Scientist: The target is an XRE-family HTH domain DNA-binding transcriptional regulator from Caloramator quimbayensis.

Target sequence: MSQEELCSKSGIRRGTLDTFEFNEAYPSPITLIRIAKALNEPIEYFFDNYYKFVFIQSEILKKWRNKNKLSIRSAAKVLDINEKTLWQWENNICYMNRVTYEKVKHIILNE

Starting minibinder sequence: MSEPQRERRERLRAELRRTFRDFMKLAKEYKEWKAEHAGEESEEVRREEQRFRSRLRALWKRVNKLFDELDASQ

Computed backbone of the complex, before any changes:
């Protein structure tokens, strides 16, 4: 099972690249990686703030949680997300989706 | 790899780059348009949203096709 398949919001179409993301109309992080590689372009060329965040999400989340002296369970409650999901993000099991990033970014980035 | 095969791969990559860039630009336009029309429910707004989504899906379908062709040409 690919990392993309574990965290994809859309699995309706089964092609080489994942399906069109309905809410945001942007490719998933995995899809962006594949496209940038195929184009032989630095992936950073395509980054917006969401991509900048999720490709280093493990480091950001751990730093935020440790700064606030929170357990995984407590941090998940603060962010209003499932504990297992937060653990998965911190361990790079999957990428946080864009809707969730918009929900939590101000809490994590102190805005 | 033959010279014609190399030339075909180069054309595919260039077309993929252009198509993906067009897709990302349209996606940004749609997001901005959607924000400007948040909460509006007129028939004209619904039609325009469907036009955006149709164009986005068409471009995405082409991105996938070009990606698959490029991948198969390795």
């Amino acid at each position: 099972m690919s990392q993309e398949e574990l965290c994809s919001k859309s699995g309706i179409r089964r092609g080489t690249l994942d399906t069109f993301e309905f809410n945001e109309a942007y490719p998933s992080p995995i899809t962006l990686i594949r496209i940038a590689k195929a184009l032989n372009e630095p992936i950073e060329y395509f980054f917006d703030n969401y991509y900048k965040f999720v490709f280093i999400q493990s480091e950001i989340l751990k730093k935020w949680r440790n700064k606030n002296k929170l357990s995984i369970r407590s941090a998940a409650k603060v962010l209003d997300i499932n504990e297992k999901t937060l653990w998965q993000w911190e361990n790079n099991i999957c990428y946080m989706n864009r809707v969730t990033y918009e929900k939590v970014k101000h809490i994590i980035l102190n805005e | 790899m033959s010279e014609p095969q190399r030339e075909r791969r180069e054309r595919l990559r260039a077309e993929l780059r252009r198509t993906f860039r067009d897709f990302m630009k349209l996606a940004k336009e749609y997001k901005e348009w959607k924000a400007e029309h948040a909460g509006e429910e007129s028939e004209e707004v619904r039609r325009e949203e469907q036009r955006f989504r149709s164009r986005l899906r068409a471009l995405w379908k082409r991105v996938n096709k070009l990606f698959d062709e490029l991948d198969a040409s390795q």

Colleague: All the structures and binding effects here are computed, not measured.

Scientist: For the first trial, how would you categorise N64W: affinity-enhancing, reducing or neutral?

Colleague: Affinity-reducing, by prediction. N64, on the binder's second helix, only grazes target T16. With tryptophan there, the complex has no reliable modelled arrangement, so the new contacts are unknown. The large ring may not fit where a small polar side chain does. The starting sequence remains the best design so far.

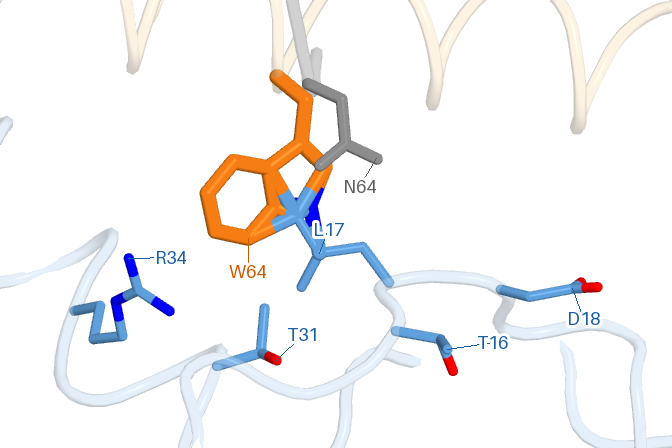
N64W near target T16, L17 and D18, with the old side chain in gray, the new one in orange and target residues in blue. These views use one predicted model apiece and draw its polar contacts as dashes; a bond that most other predictions lack is treated as absent in the text.

Scientist: Judge L16V+R17A. Does binding to the target drop?

Colleague: Yes, predicted binding drops sharply. Both positions are on the binder's first helix. L16 rests against target L39, while R17 touches L39, hydrogen-bonds to its backbone and forms a salt bridge with target E41. The variant has no dependable placement on the target. Valine shortens the hydrophobic reach and alanine can supply neither polar bond, so either mutation could be responsible. Neither is kept.

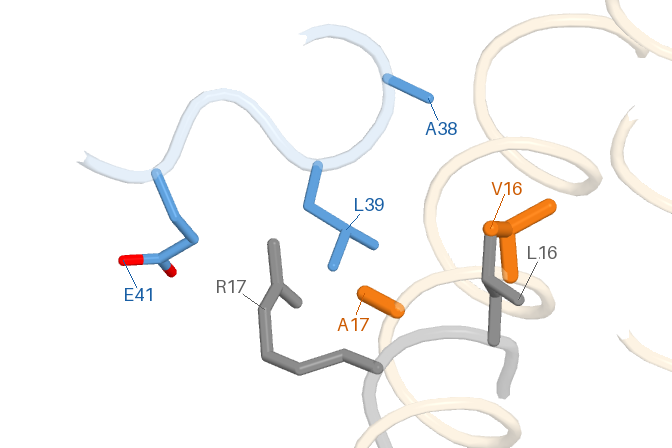
L16V+R17A with target A38, L39 and E41.

Scientist: In your opinion, does R13Y push affinity up or down?

Colleague: Down, and a long way, in the prediction. R13, on the binder's first helix, lies against target L39 and hydrogen-bonds to the backbone of target A38. With tyrosine, the binding geometry becomes uncertain. A rigid ring probably cannot reach that backbone as a long, flexible arginine does, so R13 stays.

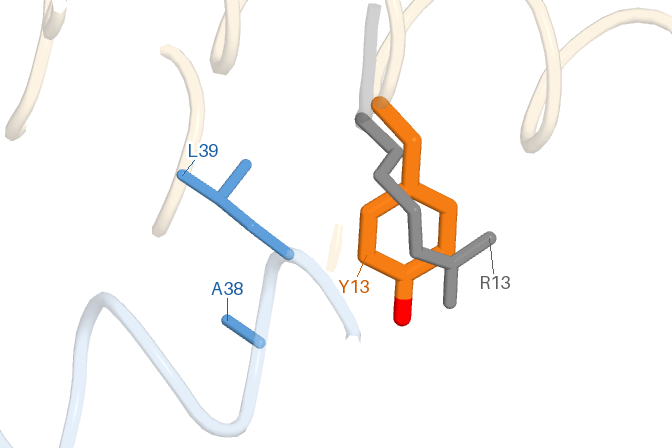
R13Y beside target A38 and L39.

Scientist: What would you expect from D71M?

Colleague: Expect much stronger binding. D71, near the end of the binder's second helix, has no lasting contact with the target, whereas methionine settles against target A38. Elsewhere, binder W60 loses contact with target L17. An uncharged, greasy side chain plausibly suits the surface around that alanine better than an acid, which prefers to stay in water. D71M becomes the best design so far.

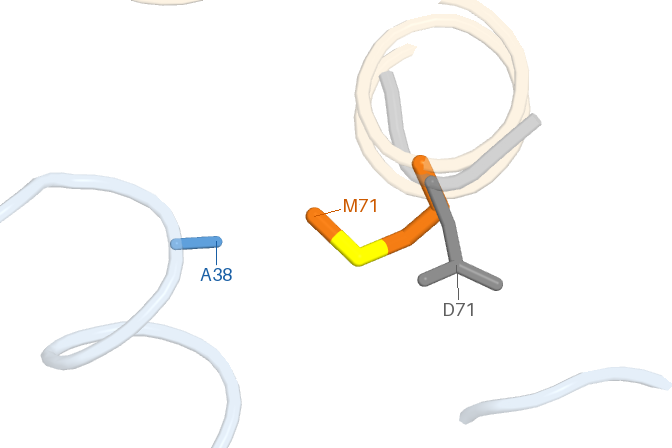
D71M beside target A38.

Scientist: Is R13A+L16Y likely to make that binder stickier?

Colleague: No, it is predicted to be far less sticky, and no trustworthy complex emerges. Binder R13 and L16 both lean on target L39. Alanine gives up arginine's hydrogen bond to the target A38 backbone, and tyrosine may crowd the space leucine fills. R13Y already suggests that position 13 is sensitive, but the two effects cannot be separated here. Both mutations are dropped.

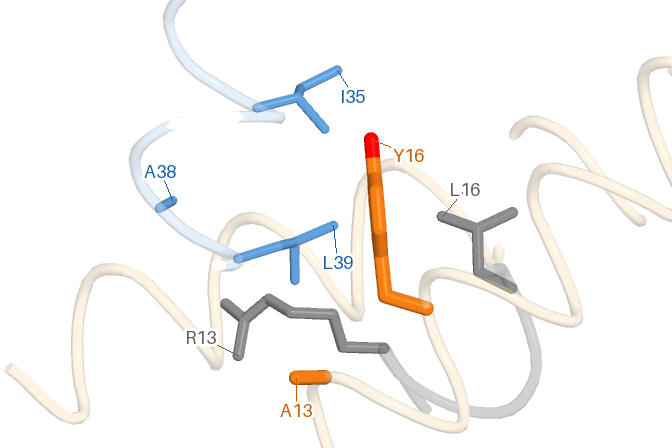
R13A+L16Y with target I35, A38 and L39.

Scientist: Imagine a version differing from the best design so far only by R17K+L70H. How would its affinity compare?

Colleague: Its computed affinity is lower. Binder K17 keeps the contact with target L39 and the salt bridge to E41, but lacks arginine's backbone hydrogen bond. On the second helix, H70 touches target A38 as leucine does and adds a hydrogen bond to its backbone. However, binder R13 loses its own bond to that backbone and M71 loses contact with A38, though W60 regains target L17. Histidine may be displacing its neighbours at A38. The pair is not kept.

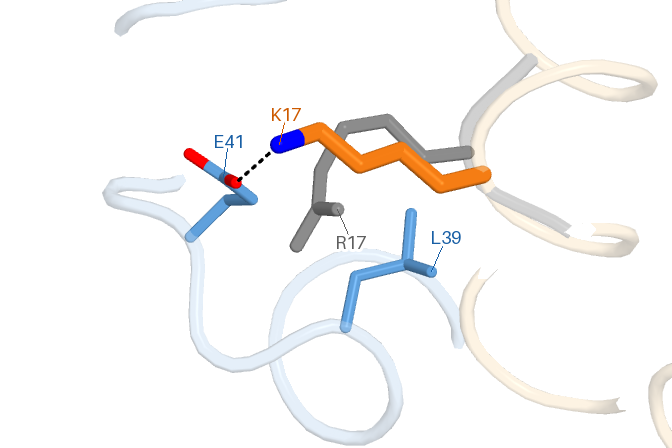
R17K, one of the pair, with target L39 and E41.

Scientist: Which category does M24F+R57I fall into: enhancing, reducing or neutral?

Colleague: Strongly affinity-reducing, as modelled. Binder M24, on the first helix, nestles against the target's loop residues Y26 and P27, and binder R57, on the second, lies against target F20. The variant's position on the target is too uncertain to give contacts. Phenylalanine may be too stiff for a space that methionine bends into, though isoleucine could also contribute. Both are left behind.

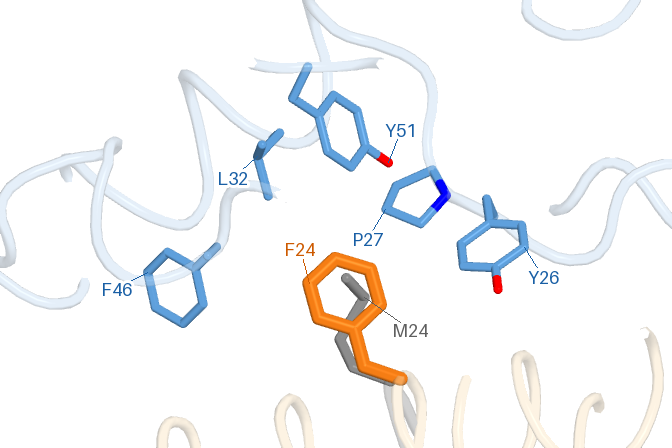
M24F, one of the pair, near target Y26, P27 and F46.

Scientist: What is your judgement of E43L? Does binding fall?

Colleague: No, it is predicted to hold steady. Position 43, on the binder's second helix, makes no sustained target contact as glutamate or leucine. Binder W60 picks up target L17, without evident benefit. A hydrophobic side chain presumably gains little with nothing to rest against, and E43 stays.

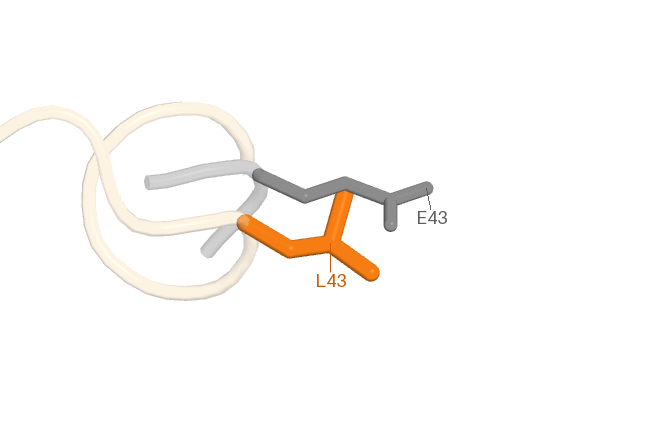
E43L, with no target residue close enough to be drawn.

Scientist: I'd welcome your view on whether R21L+F23L moves affinity up or down.

Colleague: Up, according to the prediction. Both are on the binder's first helix. R21 only skims target Y45 and F46, whereas leucine sits properly against F46. F23 contacts target F20, and its smaller replacement gives that up, just brushing target A25 and P27.

The second helix changes its contacts too. Binder R53 gains target F20, L56 gains target A25, and W60 hydrogen-bonds to the A25 backbone while losing target I35. Leucine 21 may suit its aromatic partner better, and leucine 23 may make room for the second helix, but neither is tested alone. Both join D71M in the best design so far.

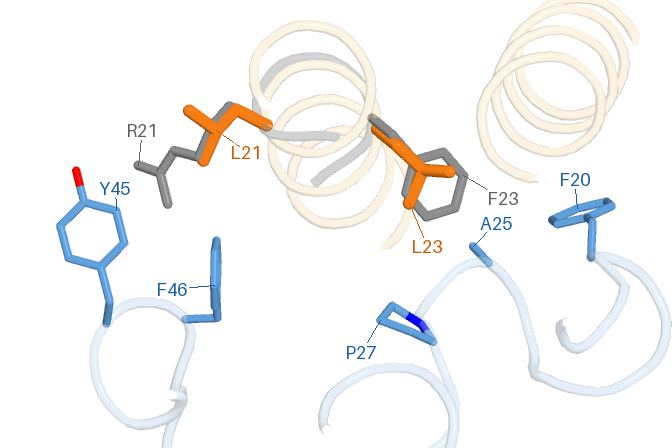
R21L+F23L with target F20, A25, P27, Y45 and F46.

Scientist: What should I expect if R17K+F67Y is applied to that design?

Colleague: Expect roughly unchanged binding. Binder K17 retains target L39 and the E41 salt bridge, losing the backbone hydrogen bond but reaching target Y45. On the second helix, Y67 touches target L17, R34 and A38, just as phenylalanine does. Binder L16 also gains target I35, and W60 gains target D18. Keeping the charge and the ring seems to preserve what matters, but the pair is not adopted.

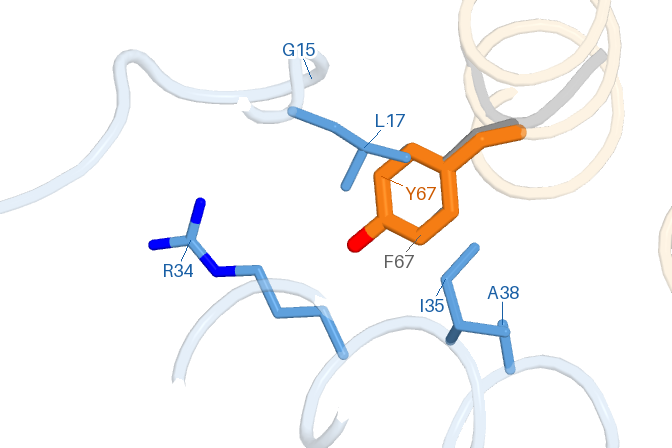
F67Y, one of the pair, with target L17, R34 and A38.

Scientist: Is R17K alone likely to make the binder stickier?

Colleague: No, predicted binding is about the same, so arginine stays. Again binder K17 trades the hydrogen bond to target L39 for contact with target Y45 and keeps the salt bridge to E41. A long, positive side chain seems sufficient. This implies that F67Y is about neutral too, and points to L70H as the trouble in R17K+L70H, although that trial has a different background sequence.

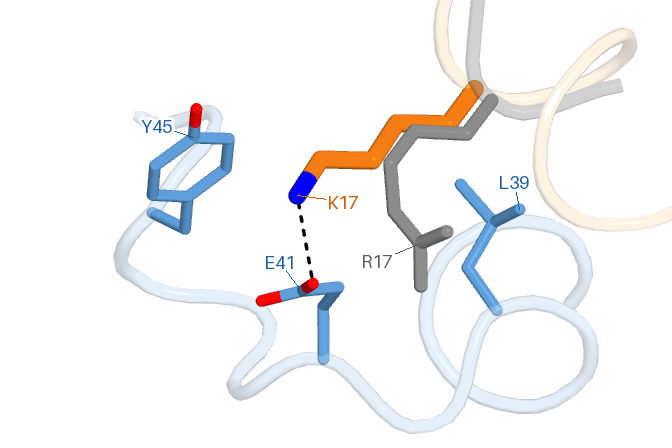
R17K with target L39, E41 and Y45.

Scientist: Suppose the only difference from the best design so far is P4A+R9V. How does affinity compare?

Colleague: It is comparable in the prediction. Both positions lie early in the binder's first helix, and neither holds a target contact before or after. Binder W60 gains target D18, to no apparent effect. These positions seem too remote to matter, and the pair is not carried forward.

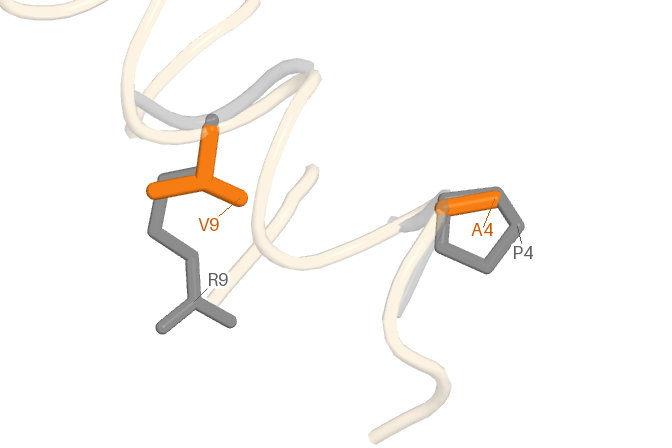
P4A+R9V, with no target residue near enough to be drawn.

Scientist: Would you class R57Q as enhancing, reducing or neutral?

Colleague: Affinity-neutral, as computed. In the best design so far, binder R57 only brushes target E21. Glutamine rests on target F20 instead, probably swapping one minor contact for another. The positive charge appears dispensable, but there is no gain to keep.

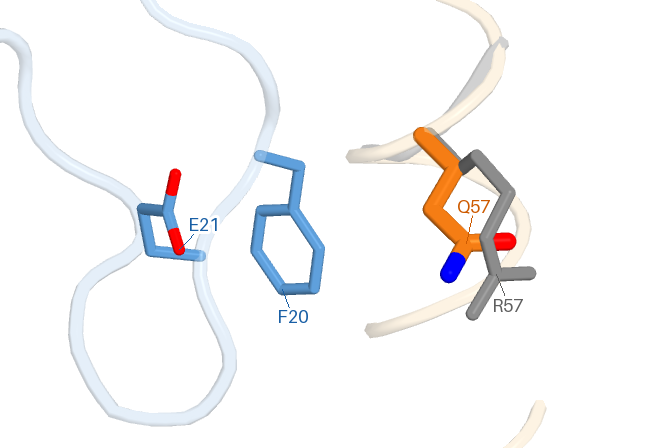
R57Q near target F20 and E21.

Scientist: Now judge D68E. Does binding weaken?

Colleague: No, modelled binding stays level. D68, on the binder's second helix, has no stable target contact, and the slightly longer glutamate only just reaches target T16. The same charge with a glancing touch presumably changes too little, so D68 remains.

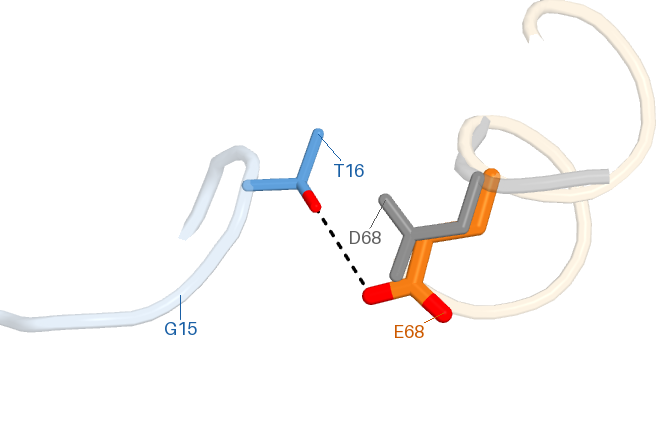
D68E near target G15 and T16.

Scientist: Which way do you think R53F+M71F pushes affinity?

Colleague: Neither way, the prediction suggests. Binder R53 lies on target F20 and binder M71 on target A38, and neither phenylalanine maintains a target contact. Binder K31 also loses its salt bridge to target E102, along with its potentially repulsive closeness to target R98. The contacts don't explain why these losses cost so little. Perhaps D71M helps more by removing the acid than by touching A38. The pair is not kept.

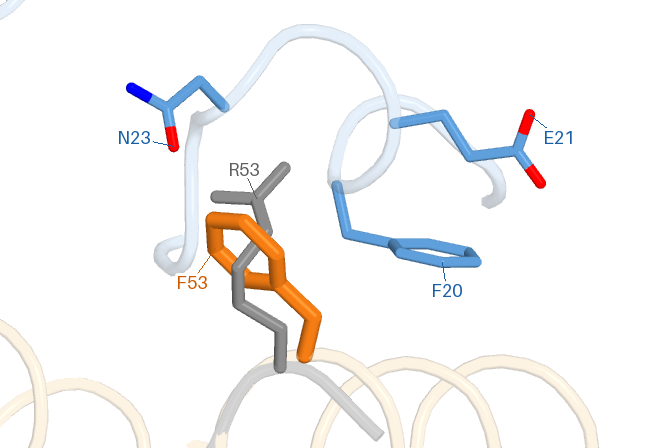
R53F, one of the pair, near target F20, E21 and N23.

Scientist: What would you anticipate from R53M?

Colleague: Expect about the same binding. Methionine at binder position 53 lies against target F20 as arginine does, so the charge seems to add little. The best design so far is unchanged.

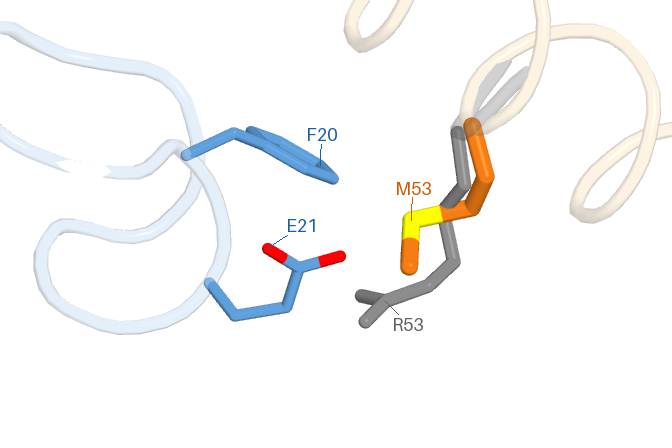
R53M near target F20 and E21.

Scientist: Would R53L make the binder stickier?

Colleague: No, it is predicted to be about as sticky as before. The shorter leucine has no persistent contact with target F20. Since keeping or losing that contact gives similar results, binder position 53 is probably peripheral. Arginine stays.

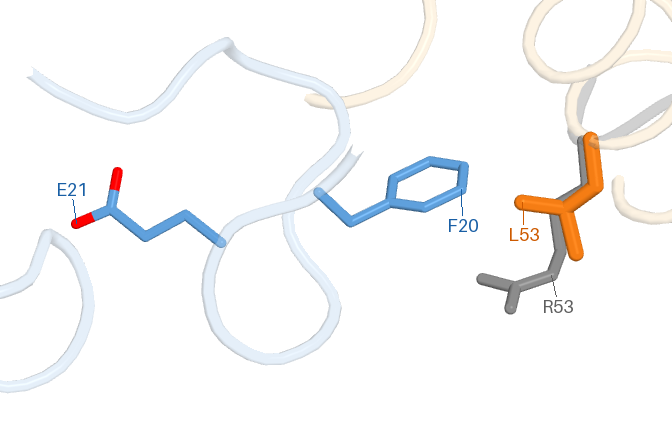
R53L near target F20 and E21.

Scientist: Picture the best design so far with only R57E added. How does its affinity compare?

Colleague: Predicted affinity is roughly unchanged. Like glutamine, glutamate at binder position 57 rests on target F20 in place of arginine's light touch on target E21. Even reversing the charge near that acid has little effect, which suggests arginine makes no important ionic pair there. R57E is not adopted.

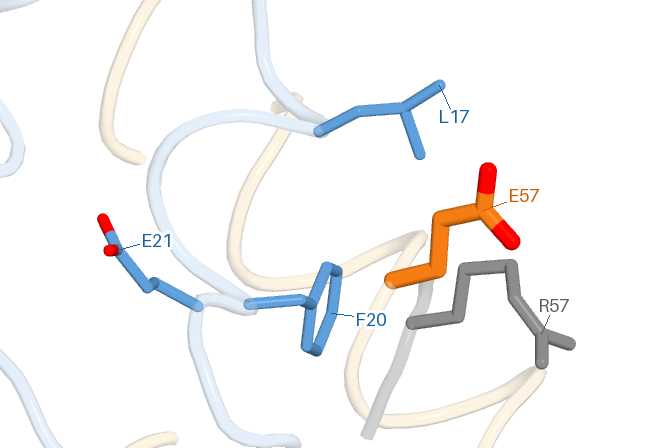
R57E with target L17, F20 and E21.

Scientist: How would you categorise M24K+K31V?

Colleague: Strongly affinity-reducing, by prediction. Binder K24 loses methionine's contacts with target Y26 and P27 and hydrogen-bonds to the target F46 backbone instead. Binder V31, further along the first helix, still touches Y26 but loses lysine's salt bridge to target E102 and its proximity to R98. Binder W60 also loses its bond to target A25.

A charge in methionine's hydrophobic site is the likelier cause, since the same K31 interactions vanish with R53F+M71F at no clear cost. Neither mutation is isolated, though, and neither is kept.

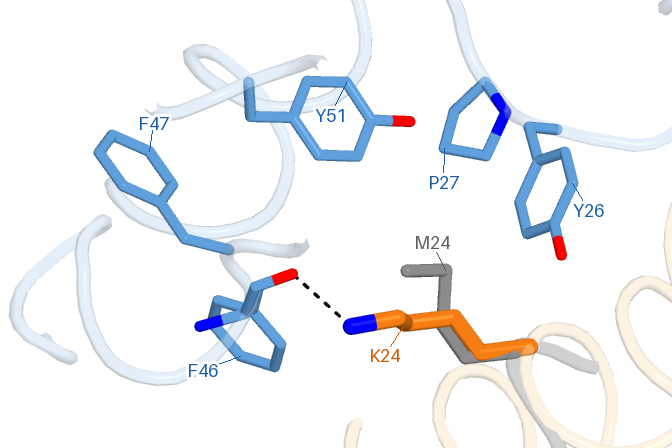
M24K, one of the pair, with target Y26, P27 and F46.

Scientist: Which design is best overall?

Colleague: The one carrying R21L+F23L+D71M. It is predicted to bind far better than the starting design, and its interface is modelled with confidence.

Final sequence: MSEPQRERRERLRAELRRTFLDLMKLAKEYKEWKAEHAGEESEEVRREEQRFRSRLRALWKRVNKLFDELMASQ

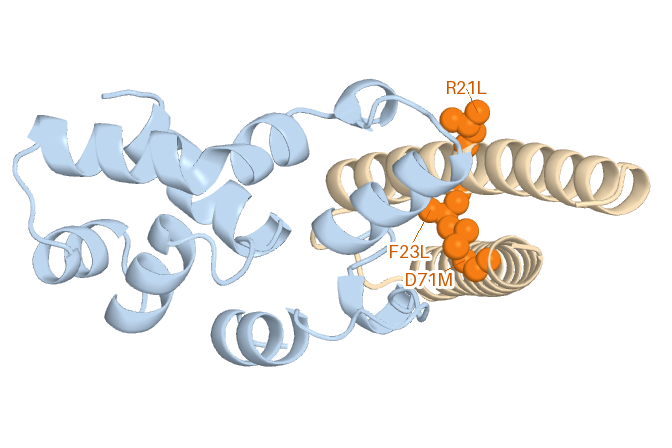
The final complex, with the target in pale blue, the binder in pale orange and the side chains that differ from the start as orange spheres.

Scientist: So what does this target want from a binder?

Colleague: The predictions favor a hydrophobic centre with polar anchors beside it. Binder F20 sits against target P27, L32, I35 and F46, and binder W60 touches target F20, P27 and T31, although no trial mutates either. Around them, the favored choices are flexible methionine at binder position 24 against target Y26 and P27, and leucines at 21 and 23 as a pair.

Along the target helix bearing A38 and L39, they favor binder arginine at 13 for the backbone hydrogen bond, leucine at 16, and arginine or lysine at 17 to pair with target E41. The binder's second helix does well with an aromatic ring at 67, leucine at 70 and a hydrophobic residue rather than aspartate at 71. Small, polar N64 hydrogen-bonds to the target L17 backbone in the final model.

The clearest things to avoid are tyrosine at binder position 13 and tryptophan at 64. Evidence from paired mutations also argues against stripping the charge at 17, replacing L16 or M24, or putting histidine at 70. The substitutions tried at binder positions 4, 9, 43, 53 and 68, and glutamine or glutamate at 57, offer no predicted gain.